# Designing a nanobody against a gammaproteobacterial integrase

The target is an integrase from Gammaproteobacteria, possibly just one domain of it.

Target sequence: MEQWVRERVDTYLRHGGKTSRRAMVKRLIAILLDIRQYEPGVRQPPQIGRAHIHRYWARQSQLADRTRQDHWYALCLLWALLERPGEPPKPPLV

Starting nanobody, numbered sequentially along the chain: QVQLQESGGGSVQAGGSLTLSCAASGYTFSRHAMGWFRQAPGKENEGVAAISSSGGSTTYADSVKGRFTISRDNAKDTVYLRMNSLKPEDTAIYYCASLILGGLSPEFVLYWGQGTQVTVSS

The two are predicted to dock like this:
Amino acid sequence: MEQWVRERVDTYLRHGGKTSRRAMVKRLIAILLDIRQYEPGVRQPPQIGRAHIHRYWARQSQLADRTRQDHWYALCLLWALLERPGEPPKPPLV
Amino acid sequence: QVQLQESGGGSVQAGGSLTLSCAASGYTFSRHAMGWFRQAPGKENEGVAAISSSGGSTTYADSVKGRFTISRDNAKDTVYLRMNSLKPEDTAIYYCASLILGGLSPEFVLYWGQGTQVTVSS
């Protein structure tokens, strides 16, 4: 998980303005580790589908709205790195 | 390896026009929103224009609205910025960018281009 992300974000981090880009990458890695822990078929980020993200949001139902939005931005980074069309599933009530 | 290469910059008199081009390679261009950003000497980077992956939705900074037009050609992996009615205040380095999310915030940039200078003389 972590190495897959770090291999693909070098340019993103190098051109980063502030620590916010590093915080986004750390947040994405934490999300991916949570999904791997709860999803037996997920070993690497390309195996993550929309259903995994919906179940992730169900596990995070107690996070504040601002925190869930920050997590969604990190998932947008994941979608872009995976070159997927559209956007990841949004958190409920965002 | 992702590359974004701008071209079409240069010097022009106030009231003139330029068209910037940005050729993309090393990733699936048609799946990403694109934008143009600029940085004048001693100023912060600002978003100028953004276009959705399909080209169906565009956003402009208020300072360029009505004068600049962003467009894209997904068959050629190229994004354009047509700049009309140029003013000395438009003098800056212009950067093409691939975006993780549509918008004018630099925080949404995934890949940056090399930059091209635009100079507008009065």

All structures and effects on binding described here are computer predictions, not measurements.

## Round 1: Y27R

With Y27R in the nanobody's CDR1, the modelled interface is essentially unchanged in quality. The starting design has no reliable docking position, so there are no tyrosine contacts to compare. In the variant, Arg27 lies against Glu83 in a target loop and forms a salt bridge with it. The charges are complementary, but that brings no overall gain, and the starting sequence remains the best design so far.

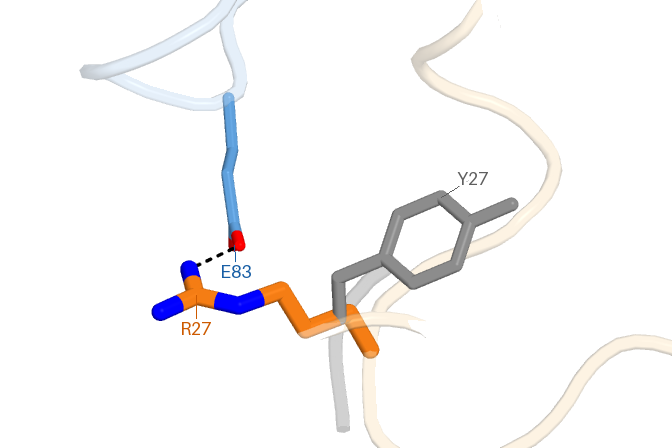
Y27R beside target Glu83, with the old side chain in gray, the new one in orange and target residues in blue. The close-ups each come from a single predicted structure, whose polar contacts are dashed; only those that persist from model to model count as bonds in the text.

## Round 2: R31D

The modelled interface deteriorates when R31D reverses a charge in CDR1. Neither version settles into a dependable arrangement on the target, so contacts cannot explain the difference. One possibility is that aspartate is unwelcome near the target's acidic Glu83. The nanobody keeps Arg31.

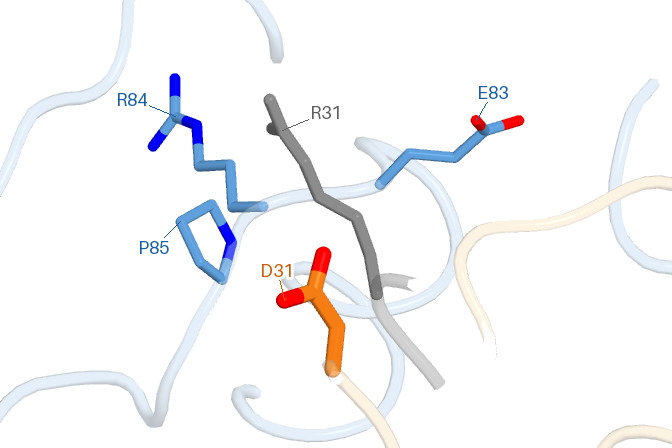
R31D with target residues Glu83, Arg84 and Pro85.

## Round 3: R31Q and H32L

Combining R31Q and H32L in CDR1 makes no real difference to how the modelled interface rates. The variant does find a defined position, with Gln31 against the target's loop residue Pro85 and Leu32 against its helical Ala80. Both target side chains are small and nonpolar, which makes them reasonable partners for neutral residues. Since the substitutions come together, their separate effects are unknown, and neither is kept.

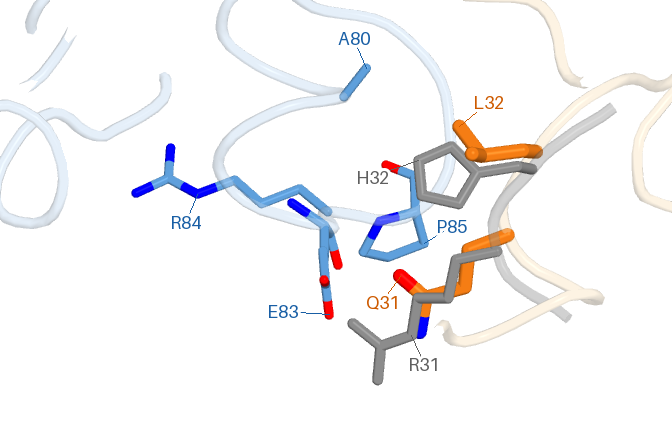
R31Q and H32L with target residues Ala80, Glu83, Arg84 and Pro85.

## Round 4: R31I

R31I, also in CDR1, improves the modelled interface. Where the arginine version has no settled placement, Ile31 rests along the target loop formed by Glu83, Arg84 and Pro85.

Although that loop carries charges, the proline ring and the carbon stems of glutamate and arginine offer a nonpolar surface. A compact hydrophobic side chain probably suits this surface better than the charged arginine or aspartate. The Ile31 variant becomes the best design so far.

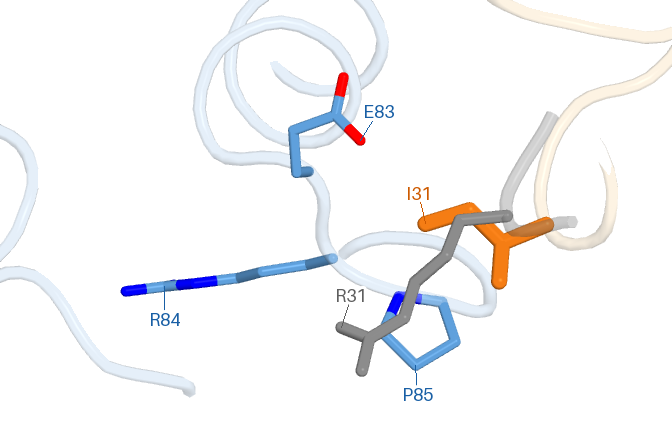
R31I against the target's Glu83, Arg84 and Pro85.

## Round 5: I100E

After I100E in CDR3, the modelled interface deteriorates sharply. The nanobody's Ile100 sits against Leu77 and Ala80 on a target helix, whereas the glutamate variant cannot be placed with confidence. Burying a carboxylate against these nonpolar residues would strip away its water without supplying a polar partner, which is the likely problem. Ile100 stays.

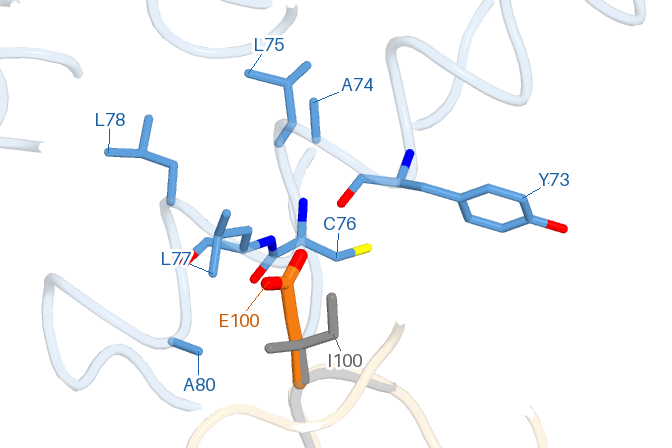
I100E, laid onto the earlier design's pose, with target residues Tyr73 through Leu78 and Ala80.

## Round 6: L110V

The CDR3 substitution L110V makes the modelled interface deteriorate. The nanobody's Leu110 contacts the target's Tyr12 and Ala80, and with valine there is no longer a reliable docked structure. Valine is still hydrophobic, but it is shorter and branches closer to the backbone. It may fail to reach across these residues, or it may alter the shape of the loop. Leucine is retained.

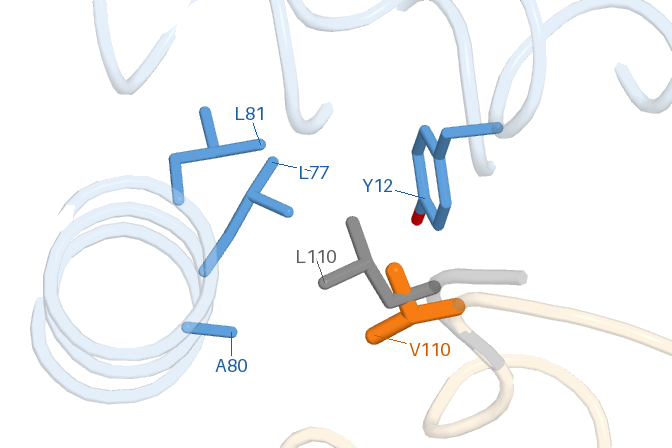
L110V with target residues Tyr12, Leu77, Ala80 and Leu81.

## Round 7: H32Y

H32Y in CDR1 leaves the modelled interface about as good as before. Like the histidine, Tyr32 lies against the target's Ala80, and it adds a hydrogen bond to that residue's backbone. Meanwhile, the nanobody's Thr28 loses its backbone and side-chain hydrogen bonds to target Glu83. The gain and the loss may cancel, which shows why a new bond has to be judged along with its neighbours. His32 stays.

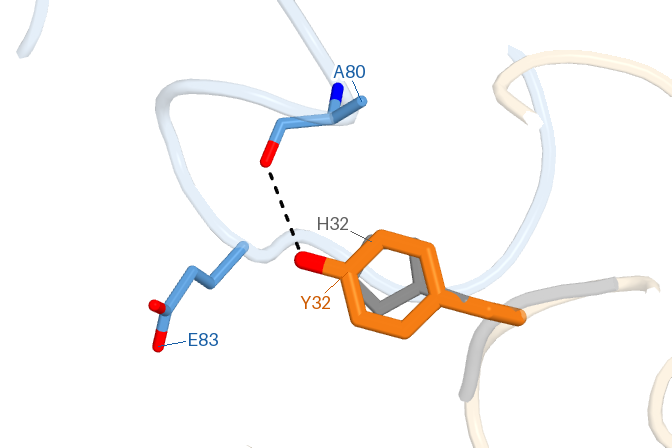
H32Y near the target's Ala80 and Glu83.

## Round 8: L110P and Y111F

With L110P and Y111F together at the end of CDR3, the modelled interface deteriorates severely. Beforehand, Leu110 leans on the target's Tyr12 and Ala80, while Tyr111 only grazes its Thr11. Afterwards, the nanobody has no trustworthy position on the target.

Proline shortens the side chain's reach, restricts the backbone and removes an amide hydrogen, while phenylalanine only drops a hydroxyl. That and the valine result in round 6 make L110P the likelier cause, though this pair cannot establish it. Both substitutions are discarded.

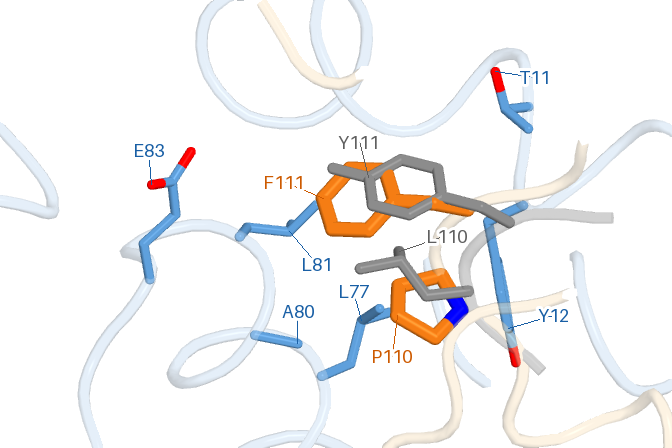
L110P and Y111F with target residues Thr11, Tyr12, Leu77, Ala80, Leu81 and Glu83.

## Round 9: I100F

The modelled interface improves greatly with I100F in CDR3. Isoleucine touches the target's Leu77 and Ala80. Phenylalanine keeps Leu77, gives up Ala80 and reaches Tyr12 and Cys76.

These residues form a largely hydrophobic patch on the target's helices. A broad, flat ring probably fills it more completely than isoleucine does, and it offers Tyr12 an aromatic partner. The design with Ile31 and Phe100 is now the best design so far.

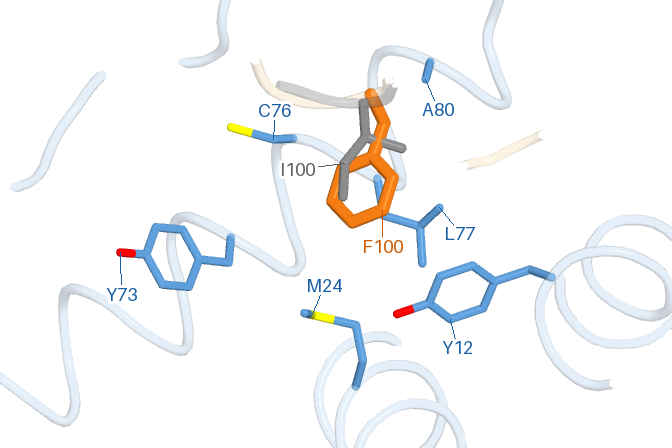
I100F among target residues Tyr12, Met24, Tyr73, Cys76, Leu77 and Ala80.

## Round 10: I31V

Trimming CDR1 with I31V has little net effect on the modelled interface. Val31 still meets the target's Glu83 and Pro85 but no longer reaches Arg84. In CDR3, Glu107 also loses its hydrogen bonds to target Tyr12 and Ser20, and the contacts do not explain why these losses cost so little. Position 31 appears to accept either small branched hydrophobic residue. With no advantage to valine, Ile31 is kept.

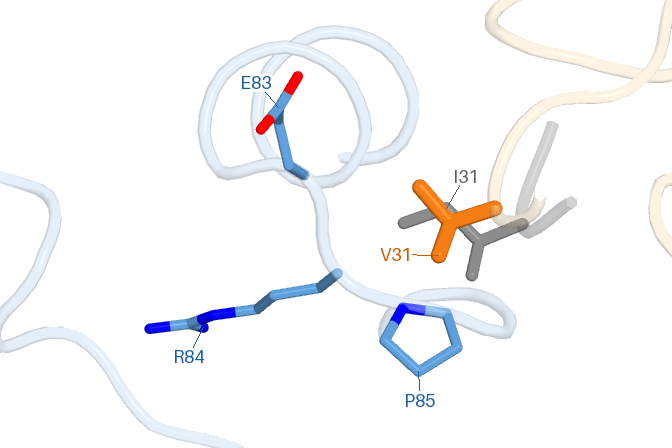
I31V beside the target's Glu83, Arg84 and Pro85.

## Round 11: F100L

F100L in CDR3 causes a large deterioration of the modelled interface. Leucine holds on to the target's Leu77 but loses Tyr12 and Cys76. Further along CDR3, the backbone of Pro106 loses its hydrogen bond to target Arg21, and Glu107 loses its bonds to Tyr12 and Ser20. The nanobody's Leu110 gains a backbone hydrogen bond to Arg21 and contact with Ala80, without making up the difference.

Hydrophobicity alone therefore seems insufficient at position 100. The ring's size and shape may both fill the patch and hold the rest of the loop in place. Phe100 stays.

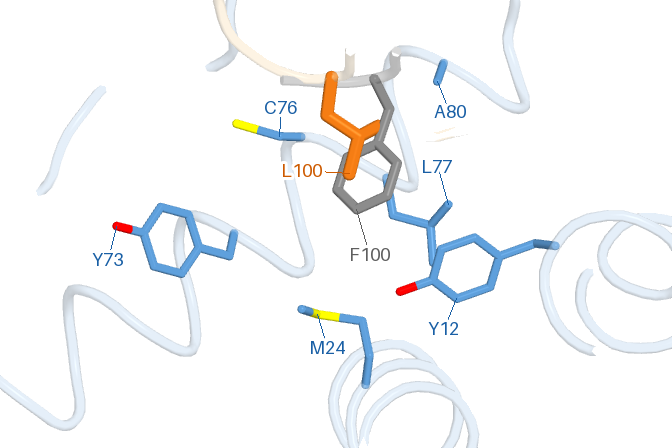
F100L with target residues Tyr12, Met24, Tyr73, Cys76, Leu77 and Ala80.

## Round 12: G103S and E107T

Introducing G103S and E107T into CDR3 improves the modelled interface. Position 103 makes no lasting contact with the target as either glycine or serine. Thr107 keeps the interactions of the glutamate, hydrogen bonding to target Tyr12 through its backbone and also to Ser20. The new contacts appear elsewhere, as the nanobody's Phe100 and Phe108 both come to rest against the target's Met24.

Serine is less flexible than glycine, and threonine is shorter than glutamate and uncharged, so either could help the loop sit more snugly. Neither is tested alone, so the credit belongs to the pair. Both enter the best design so far.

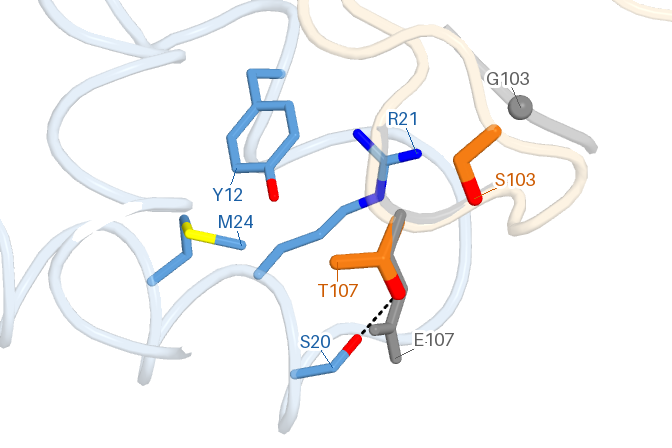
G103S and E107T with target residues Tyr12, Ser20, Arg21 and Met24.

## Round 13: F100L and F108M

When F100L and F108M replace aromatic rings in CDR3, the modelled interface deteriorates markedly. Leu100 retains only the target's Leu77, losing Tyr12, Met24 and Cys76. Met108 still touches target Tyr73 but lacks the phenylalanine's contact with Met24. In CDR1, the Thr28 backbone and His32 lose their hydrogen bonds to target Glu83.

F100L is very damaging by itself in round 11 and could account for this result, so little can be concluded about methionine at 108. Both phenylalanines are retained.

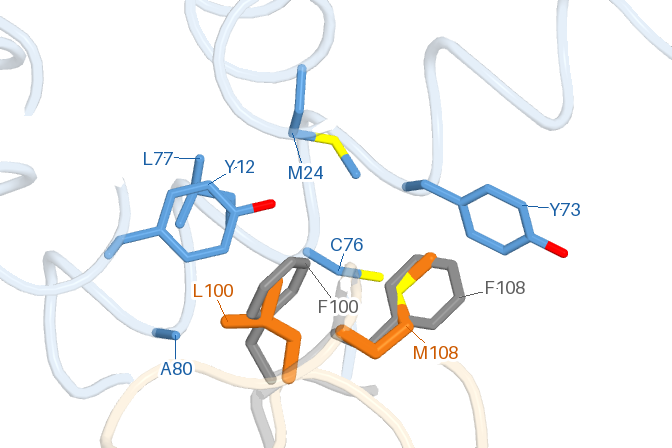
F100L and F108M with target residues Tyr12, Met24, Tyr73, Cys76, Leu77 and Ala80.

## Round 14: P106R

The modelled interface holds roughly steady with P106R in CDR3. The backbone of Pro106 hydrogen bonds to the target's Arg21, while Arg106 merely brushes Gly16 and Arg21. Losing that bond and bringing positive charges together might be expected to hurt, but the long side chain may be free to point into solvent. Proline does not seem essential here, though it stays in the design.

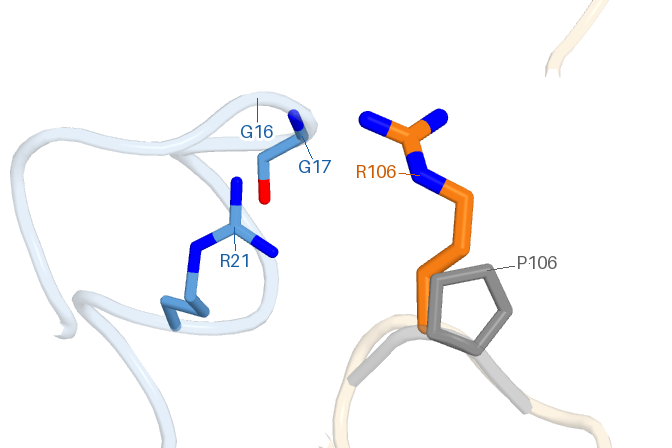
P106R near the target's Gly16, Gly17 and Arg21.

## Round 15: V109E

V109E in CDR3 neither improves the modelled interface nor makes it noticeably worse. Glu109 preserves valine's backbone hydrogen bond to target Arg21, and it also lies against the target's His15 and hydrogen bonds to it. The nanobody's framework residue Trp112 gains contact with target Thr11. Against that, the Thr28 backbone and His32 in CDR1 lose their hydrogen bonds to target Glu83.

Histidine is a suitable partner for a carboxylate, but gains on this side of the interface may be offset on the other. Val109 is kept.

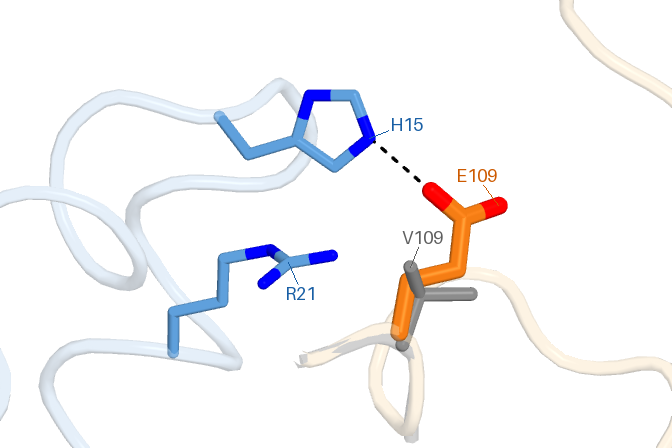
V109E with the target's His15 and Arg21.

## Round 16: G102L

With G102L in CDR3, the modelled interface improves. Neither glycine nor leucine makes a persistent contact with the target here, so direct interactions do not explain the gain. Leucine allows fewer backbone conformations and might steady the loop that carries Phe100 and Leu101, but that is only an inference. The substitution is carried forward.

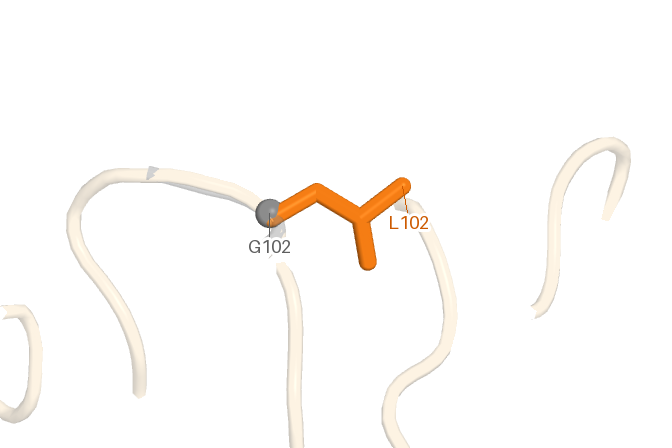
G102L, with no target residue close enough to be drawn.

## What this target wants from a binder

The best design overall combines R31I, I100F, G102L, G103S and E107T. Its modelled interface is greatly improved over the start and is predicted with confidence.

Final sequence: QVQLQESGGGSVQAGGSLTLSCAASGYTFSIHAMGWFRQAPGKENEGVAAISSSGGSTTYADSVKGRFTISRDNAKDTVYLRMNSLKPEDTAIYYCASLFLLSLSPTFVLYWGQGTQVTVSS

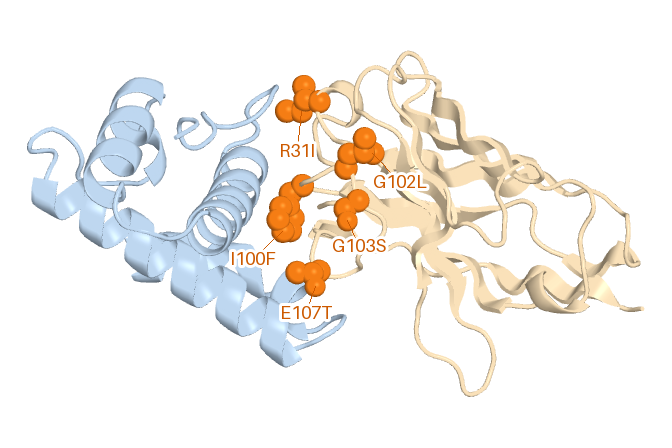
The whole final complex, with the target in pale blue, the nanobody in pale orange and side chains that differ from the start as orange spheres.

Above all, the predictions favor a large aromatic side chain at nanobody position 100, where phenylalanine covers the target's Tyr12, Met24, Cys76 and Leu77. The nanobody's Leu101 extends this hydrophobic contact to target Trp72 and Tyr73, and its Phe108 also meets Tyr73. Neither of those positions is varied alone, so their preferences are less certain.

In CDR1, the predictions favor a compact hydrophobic residue at 31, either isoleucine or valine, against the target loop from Glu83 to Pro85. The nanobody's Thr28 and His32 supply hydrogen bonds to Glu83, and His32 also touches target Ala80.

On the other side, CDR3 relies largely on its backbone, with Pro106 and Val109 hydrogen bonding to target Arg21 and Thr107 to Tyr12. Thr107 also bonds to target Ser20, while framework Trp112 rests on target His15. Positions 106 and 109 tolerate the charged residues tried there. Leucine at 102 is favored despite making no steady contact, as is the pairing of Ser103 with Thr107.

The predictions argue against aspartate at 31, glutamate or leucine at 100, and valine at 110 or Pro110 together with Phe111, although position 110 is only varied before Phe100 is introduced. Extra polar contacts at 27, 32 and 109 bring no net gain, so the clearest predicted benefit comes from fitting the target's nonpolar surfaces.